Biochemist: The target is the protein component of Treponema ribonuclease P, the enzyme that trims precursor tRNAs. Its sequence is: MSNFTFSGEERLRDRSCIKAVFQKGLKLSLNGVSLLILPNGLEYNRFLCTFRRGFGSAVMRNRSRRISKEAYRHIKHRLKTGNDIILLVFSEKDSYSLRLEQLTALFLKAKMYNDEAL

The starting design, a 92-residue minibinder, is: MTFKELLEEALEAAKEKDFERIQRAYKEAAKRVDKVAKEEIEEDLKLANEIMDVLEKLPDNGDEEEEEEIVIAMAQISLIQDGLKELRARLQ

Predicted starting complex, target first:
């Protein structure tokens, strides 16, 4: 299923693809995060949450990653498909509502919403 | 003309209150600084690409913590490359 699940295929894991997003992706920033987006030629999006060096403890990274995945999962059915997406987190000030606000705004700036989802 | 020679020219122009010669020497010195900066930036971008290639090709031993550290390092190199590209654009 379901449009609200986060399958293994929707995880961006391949290092060559990750490198391509860092090198060629559209980069948009908001206080505390950056979003990088690159077309992937697939029929679905892939998502990765990662961190600046020295972000915090493994516990803090795991919590931030969980919050980010939950916020992405809420939004993803409204997004255009066919992109690899990296969320780079800088700020340890994390909440689900903040992350949802950040992702919503960044995907809007990136023109990633379907016309019907707007 | 070396950077020292340009500064010596500006010094002589200053003694003569030749403000136009001072301005010309400064403009030439600025071009030389920009050239050295451009060359260093290109070398640093080349090294950053080499580091990124090494990180991409490191063995995958199934260690999720190591994999996270590799991706964090890739993000760090990307941030450095962004900064270098911004500096390069300012020198264009």
């Amino acid at each position: 299923m379901s449009n609200f699940t986060f399958s293994g295929e929707e995880r961006l894991r391949d290092r060559s693809c990750i490198k391509a997003v860092f090198q060629k992706g559209l980069k948009l920033s908001l206080n505390g995060v950056s979003l990088l987006i690159l077309p992937n030629g697939l029929e679905y999006n892939r998502f990765l949450c990662t961190f600046r060096r020295g972000f915090g403890s493994a516990v803090m990274r795991n919590r931030s990653r969980r919050i980010s995945k939950e916020a992405y999962r809420h939004i993803k059915h409204r997004l255009k498909t066919g992109n690899d997406i990296i969320l780079l987190v800088f700020s340890e000030k994390d909440s689900y509502s903040l992350r949802l606000e950040q992702l919503t705004a960044l995907f809007l700036k990136a023109k990633m919403y379907n016309d019907e989802a707007l | 003309m070396t950077f020292k020679e340009l500064l010596e020219e500006a010094l002589e122009a200053a003694k003569e209150k030749d403000f136009e010669r001072i301005q010309r020497a400064y403009k030439e010195a600025a071009k030389r600084v920009d050239k050295v900066a451009k060359e260093e930036i290109e070398e640093d971008l080349k090294l950053a690409n080499e580091i990124m290639d090494v990180l991409e090709k490191l063995p995958d031993n199934g260690d999720e913590e190591e994999e996270e550290e590799i991706v964090i390092a890739m993000a760090q190199i990307s941030l450095i490359q962004d900064g270098l590209k911004e500096l390069r654009a300012r020198l264009q």

Where do they meet?

Structural biologist: At a hydrophobic patch on the target, including Ile18, Phe22 and Leu88, bordered by basic residues such as Arg15, Lys19, Lys27, Arg53, Arg61 and Arg65. The binder's fourth helix lies across it, with the third alongside. All structures and binding outcomes here are computed predictions, with no experimental measurement behind them.

Biochemist: Would E56Q, E69S and L79F together tighten or loosen the grip on the target?

Structural biologist: Loosen it greatly, the prediction says. Binder Gln56 keeps the backbone hydrogen bond to target Arg15 but loses glutamate's salt bridge to Lys19. Binder residue 79 leaves target Leu88 and Phe90 for Arg52, and Ser69 has no steady partner. Lost charge pairing and hydrophobic contact could both contribute.

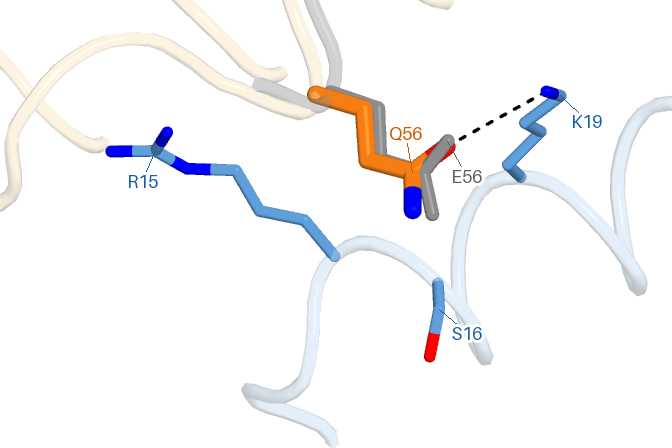
E56Q beside target Arg15, Ser16 and Lys19, with the old side chain gray, the new one orange and target residues blue. Here and below, any dashes link polar atoms that lie close in one sampled model; the discussion ignores those that don't recur across predictions.

Biochemist: For E68D, which way does binding move?

Structural biologist: Upward: predicted binding improves. Binder Glu68 pairs with target Arg61 and Arg65, whereas the shorter Asp68 keeps only Arg65. Elsewhere, binder Val71 gains target Phe22, and binder Gln23 gains target Arg53, though some hydrophobic contacts go. The shorter acid may let the helix settle differently. This candidate becomes the working design.

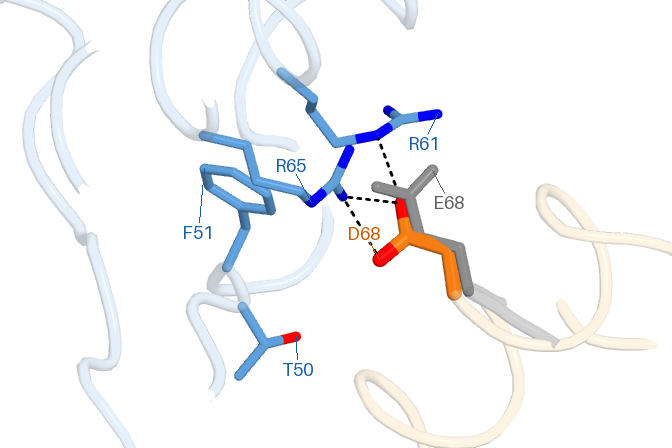
E68D with target Thr50, Phe51, Arg61 and Arg65.

Biochemist: Would you keep or drop a candidate adding F19V, E69K and I72V?

Structural biologist: Drop it; modelled binding suffers. Lys69 loses the salt bridge that binder Glu69 now makes with target Arg53, and Val19 loses a faint contact there. Binder Val72 still reaches Arg53 and adds target Phe51. A positive charge facing this basic surface is a plausible cause, though it isn't isolated.

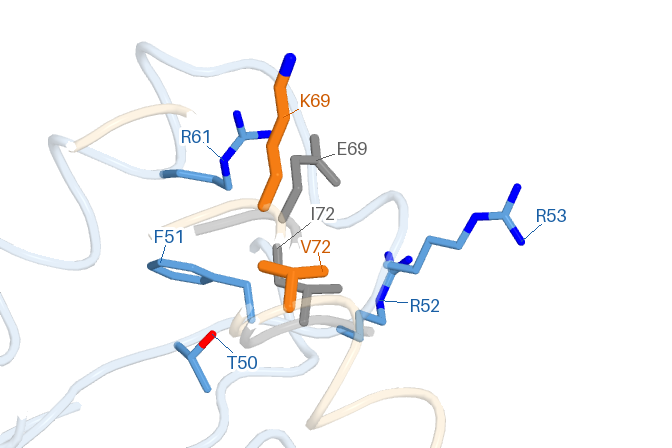
I72V and E69K with target Phe51, Arg52, Arg53 and Arg61.

Biochemist: Say we put A75Y and Q81M into the binder. Gain, loss or no real change?

Structural biologist: A predicted gain. Binder Tyr75 keeps alanine's contacts with target Phe22 and Leu88 and extends to Leu36, so the ring probably fills spare room on the hydrophobic patch. Binder Met81, like the glutamine before it, only grazes target Gln23, while binder Asp68 gains a hydrogen bond to target Thr50. The mutations' effects can't be separated, and both join the working design.

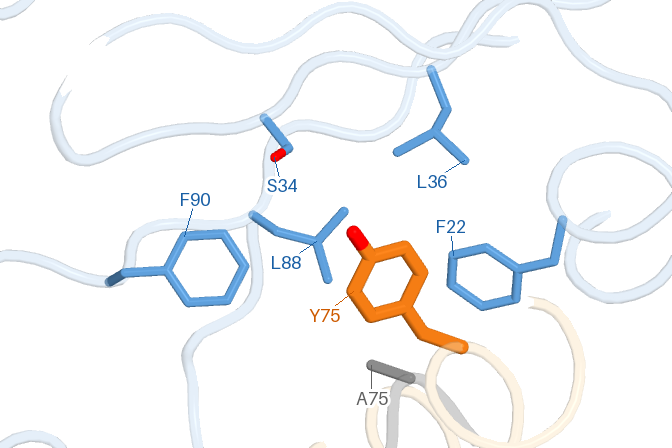
A75Y among target Phe22, Ser34, Leu36, Leu88 and Phe90.

Biochemist: With D60W, E69Y and M81T, does the binder hold on any differently?

Structural biologist: Yes, it is expected to lose much of its hold. Binder Tyr69 gives up the salt bridge to target Arg53, from which binder Phe19 and Gln23 also withdraw. Neither Trp60 nor Thr81 offers a firm contact in return. That again suggests a role for the acid at 69.

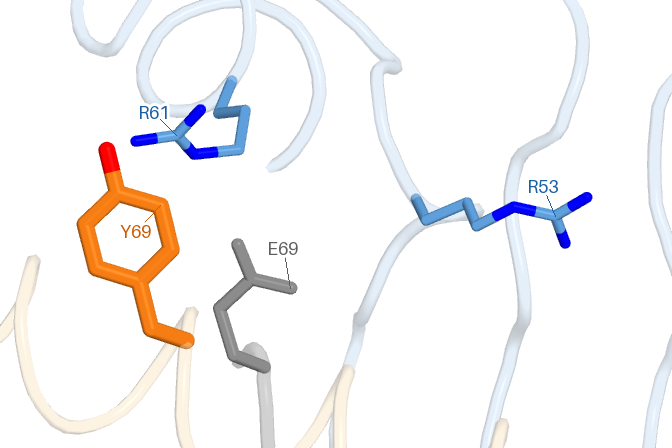
E69Y with target Arg53 and Arg61.

Biochemist: Does Y75W with D82N raise, lower or preserve binding?

Structural biologist: It lowers computed binding sharply. Binder Trp75 still meets target Phe22 and Leu88 but misses Leu36, and neutral Asn82 loses the salt bridge to target Lys27. The larger ring may fit poorly, the charge may be needed, or both.

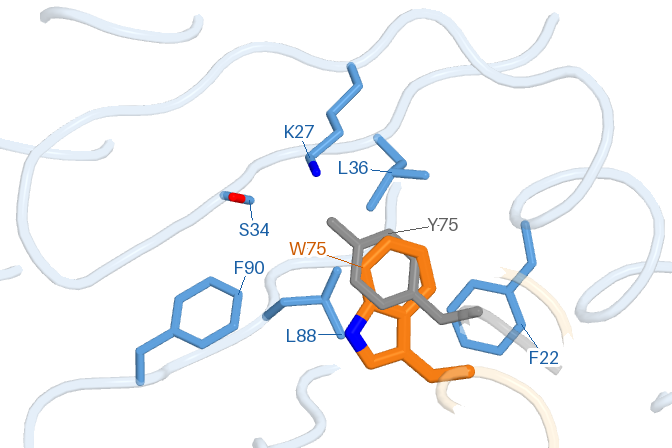
Y75W with target Phe22, Lys27, Leu36 and Leu88.

Biochemist: Would Q23S, E65D and I72A tighten the grip or loosen it?

Structural biologist: Loosen it considerably, by prediction. Binder Ser23 no longer reaches target Arg53, and residue 72, cut down to alanine, trades target Arg52 for Arg53. Binder Asp65 preserves the salt bridge to target Arg61, so the other two truncations look the likelier causes.

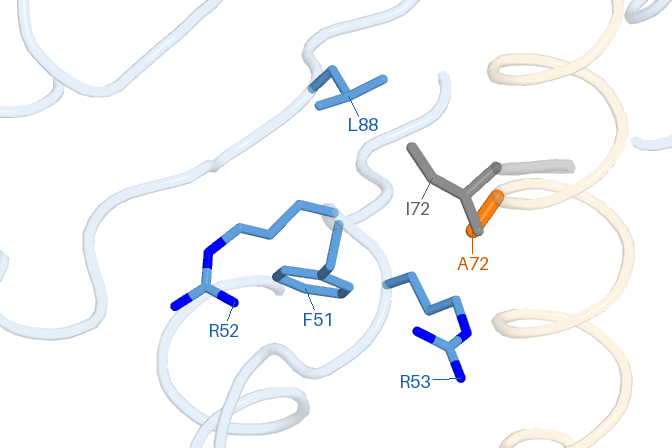
I72A with target Phe51, Arg52, Arg53 and Leu88.

Biochemist: In which direction does I72M alone take binding?

Structural biologist: Steeply downward in the prediction. Binder Met72 retains target Arg52 and adds Leu88 and Phe90, but binder Phe19 and Gln23 lose target Arg53. Perhaps branched isoleucine seats the helices in a way that long, flexible methionine cannot. A side chain can touch more of the target and still fit less well.

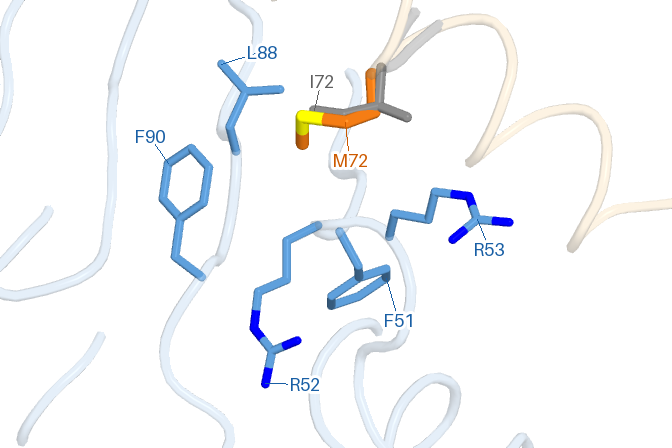
I72M with target Arg52, Arg53, Leu88 and Phe90.

Biochemist: And I72M paired with Q23E: keep or drop?

Structural biologist: Drop it; predicted binding suffers badly. Binder Met72 makes the same new contacts, while Glu23 loses glutamine's contact with target Arg53. Since methionine alone is so costly, this says little about glutamate.

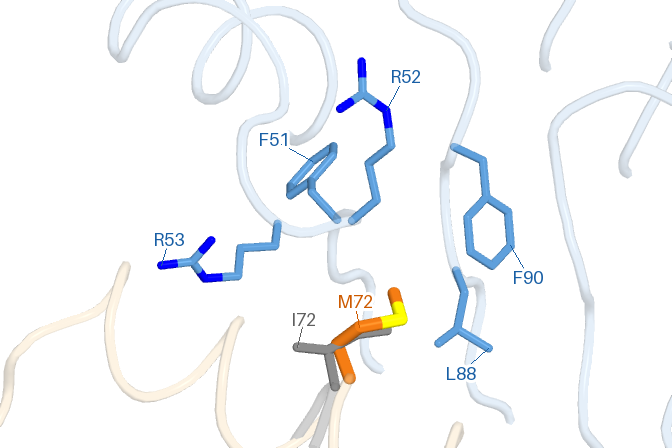
I72M in the paired candidate, with target Arg52, Arg53, Leu88 and Phe90.

Biochemist: Suppose we combine Q23E, D60S and E69D. Gain, loss or neither?

Structural biologist: A gain in modelled binding. With Ile72 in place, binder Glu23 forms a salt bridge to target Arg53. Binder Asp69 loses its own bridge but stays against that arginine, and binder Glu20 joins them. Binder Ser60 remains marginal, while Ile72 adds target Leu88 and Phe90. The acidic cluster may explain the improvement, but the credit belongs to the set, and all three enter the working design.

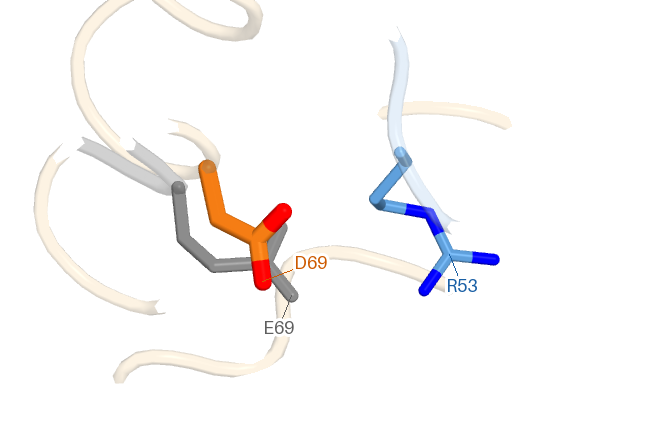
E69D beside target Arg53.

Biochemist: If we swap in F19G, S60Q and E67R, does the hold change?

Structural biologist: Yes, the predicted hold is far weaker. Binder Arg67 replaces a salt bridge to target Arg15 with a like charge, and the binder's Glu20 and Glu23 lose target Arg53. Glycine may also destabilize the second helix. A new hydrogen bond from binder Gln60 to the backbone of target Arg13 evidently doesn't compensate.

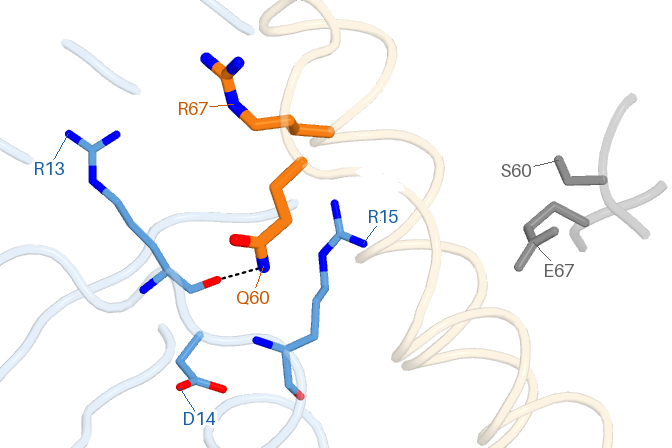
S60Q and E67R with target Arg13, Asp14 and Arg15, the old binder overlaid on the new pose.

Biochemist: Does L11I raise binding, lower it or preserve it?

Structural biologist: It preserves predicted binding. Neither side chain at this position in the binder's first helix makes steady contact with the target. The working design keeps leucine.

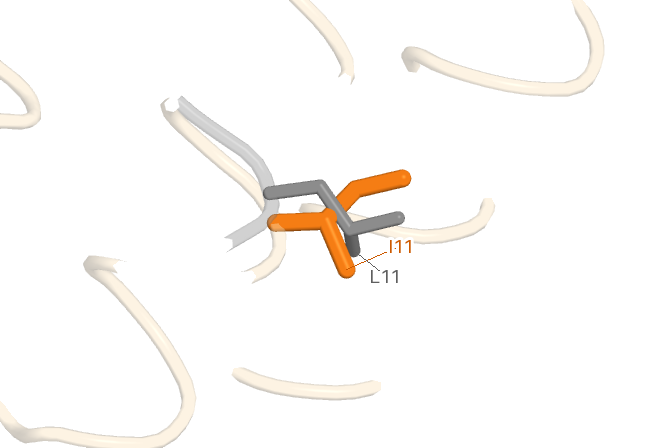
L11I, with no target residue near enough to draw.

Biochemist: Is the grip tighter or looser with M52Q, E64D and M74Y?

Structural biologist: Much looser, as modelled. Binder Gln52 adds a hydrogen bond to target Gln23, and binder Tyr74 adds target Ile18, but the shorter acid at 64 loses its salt bridge to target Arg65. Binder Ile70 and Ile72 also lose target Arg15 and Phe90, respectively. The bulky ring might be displacing its neighbors.

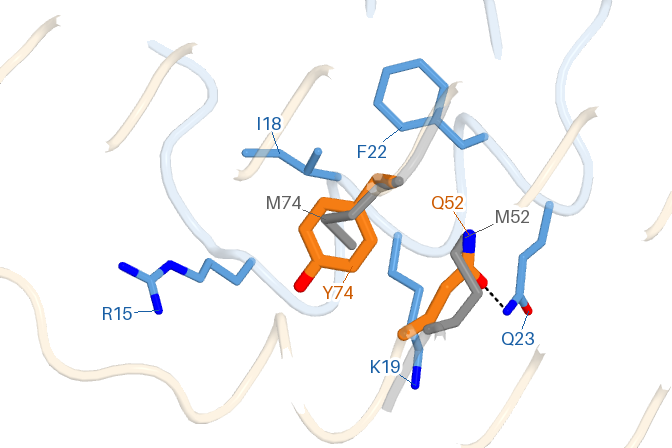
M74Y and M52Q with target Ile18, Lys19, Phe22 and Gln23.

Biochemist: Which way does binding go with L55F, E56F and E65Y?

Structural biologist: Downward: computed binding deteriorates. Binder Phe55 keeps its backbone hydrogen bond to target Arg15, but Phe56 loses its own, along with the salt bridge to target Lys19. Binder Tyr65 gains a hydrogen bond to the backbone of target Ala58. Both candidates lacking Glu56 fare worse, which suggests its charge matters.

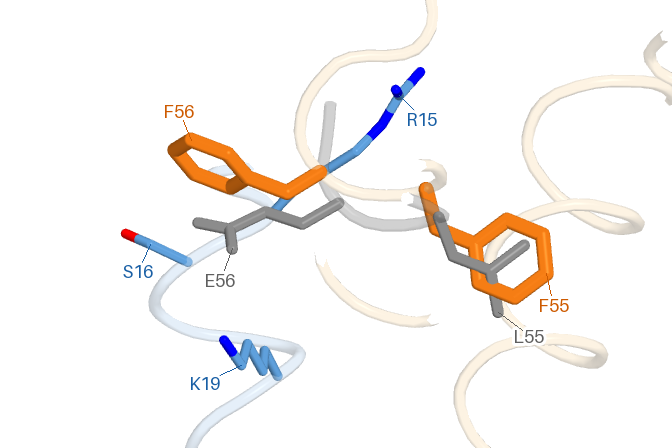
E56F and L55F with target Arg15, Ser16 and Lys19.

Biochemist: Would you keep P59A, S60L and D82E, or drop them?

Structural biologist: Drop them; binding is expected to weaken. Binder Glu82 still pairs with target Lys27. In the binder's loop, Leu60 now rests against target Arg15, which loses its salt bridge to binder Glu67. Removing proline and adding leucine may disturb how that arginine is held.

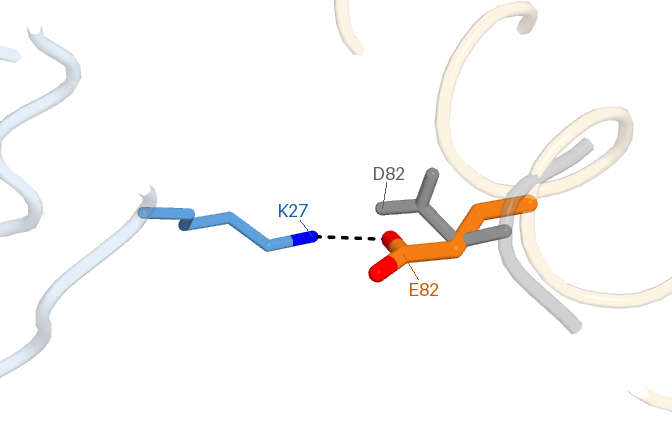
D82E beside target Lys27.

Biochemist: Say we introduce E23D alone. Any gain or loss?

Structural biologist: No real change is predicted. Binder Asp23 touches target Arg53 without a salt bridge, but binder Asp69 picks one up, so these acids seem able to cover for each other. The working design retains Glu23.

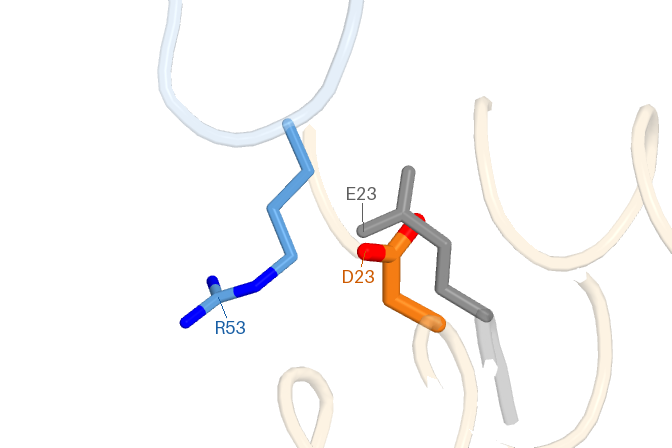
E23D beside target Arg53.

Biochemist: Does the binder hold differently with F19Y, E67D and D68T?

Structural biologist: Yes, it loses hold in the prediction. Binder Asp67 keeps the bridge to target Arg15, and residue 19 stays peripheral. Binder Thr68, however, forfeits aspartate's hydrogen bond to target Thr50 and its salt bridges, which in the working design reach both Arg61 and Arg65. That seems the likeliest cost.

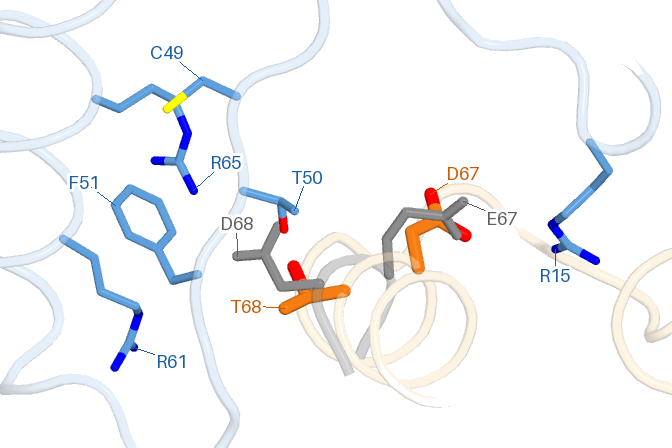
D68T and E67D with target Arg15, Thr50, Arg61 and Arg65.

Biochemist: Do E64S and E65D raise, lower or preserve binding?

Structural biologist: They roughly preserve computed binding. Binder Ser64 loses the salt bridge to target Arg65, while binder Asp65 turns a simple contact with target Arg61 into one. The changes may cancel, and neither is carried forward.

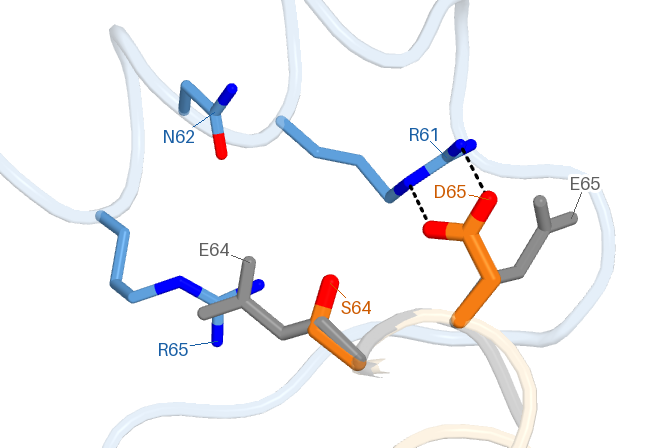
E64S and E65D with target Arg61, Asn62 and Arg65.

Biochemist: Would E23D, S78D and L79M tighten or loosen the grip?

Structural biologist: Loosen it, in a prediction that also repositions the binder. Its residue 78 moves from target Phe22 to salt bridges with Arg61 and Arg65, residue 79 from target Lys27 to Arg65, and residue 23 from target Arg53 to Arg15. A charge against the hydrophobic patch may disfavor the original pose, though S78D isn't isolated.

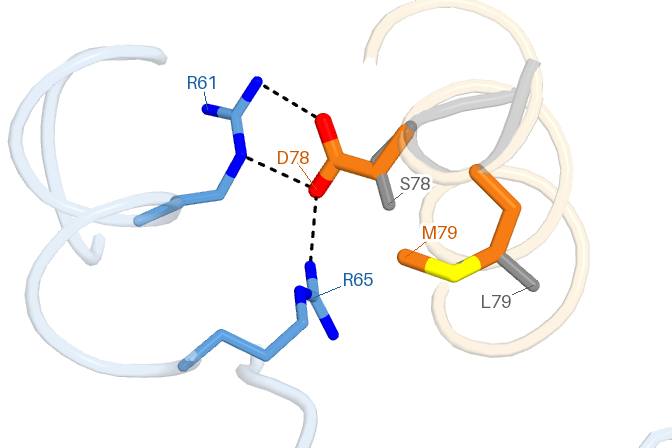
S78D and L79M with target Arg61 and Arg65, the old binder overlaid on the new pose.

Biochemist: Which design comes out best overall?

Structural biologist: The one carrying Q23E, D60S, E68D, E69D, A75Y and Q81M, predicted to bind far better than the start, with a confidently modelled interface: MTFKELLEEALEAAKEKDFERIERAYKEAAKRVDKVAKEEIEEDLKLANEIMDVLEKLPSNGDEEEEDDIVIAMYQISLIMDGLKELRARLQ

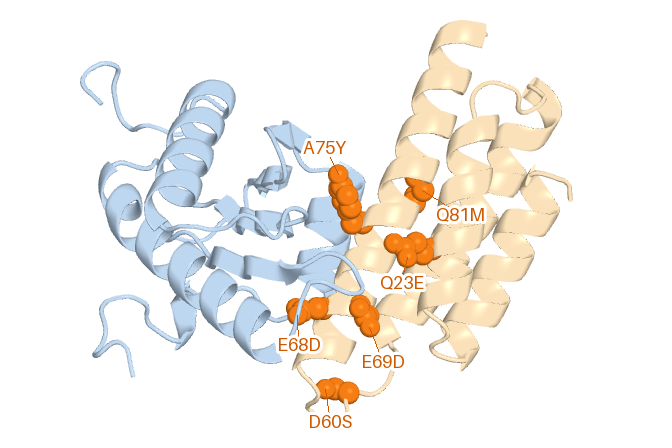
The final complex, target pale blue and binder pale orange, with side chains that differ from the start as orange spheres.

Biochemist: So what does this target want from a binder?

Structural biologist: The predictions favor a closely fitted hydrophobic center on the fourth helix. Binder Val71 and Met74 meet target Phe22, and binder Ile72 meets target Arg52, Leu88 and Phe90. Binder Tyr75 spans the patch and hydrogen-bonds to target Ser34.

Around that center, they favor binder acids facing the target's basic residues: Asp53 and Glu56 for Lys19, Glu67 for Arg15, Asp82 for Lys27, a short Asp68 for Arg61 and Arg65, and a cluster at 20, 23 and 69 for Arg53. The binder's backbone at 55, 56 and 58 also holds target Arg15.

They disfavor methionine at 72. Less certainly, because those mutations come in groups, they argue against shrinking residue 72, putting bulkier rings at 74 or 75, charging 78, or removing the acids at 56, 67, 68, 69 and 82.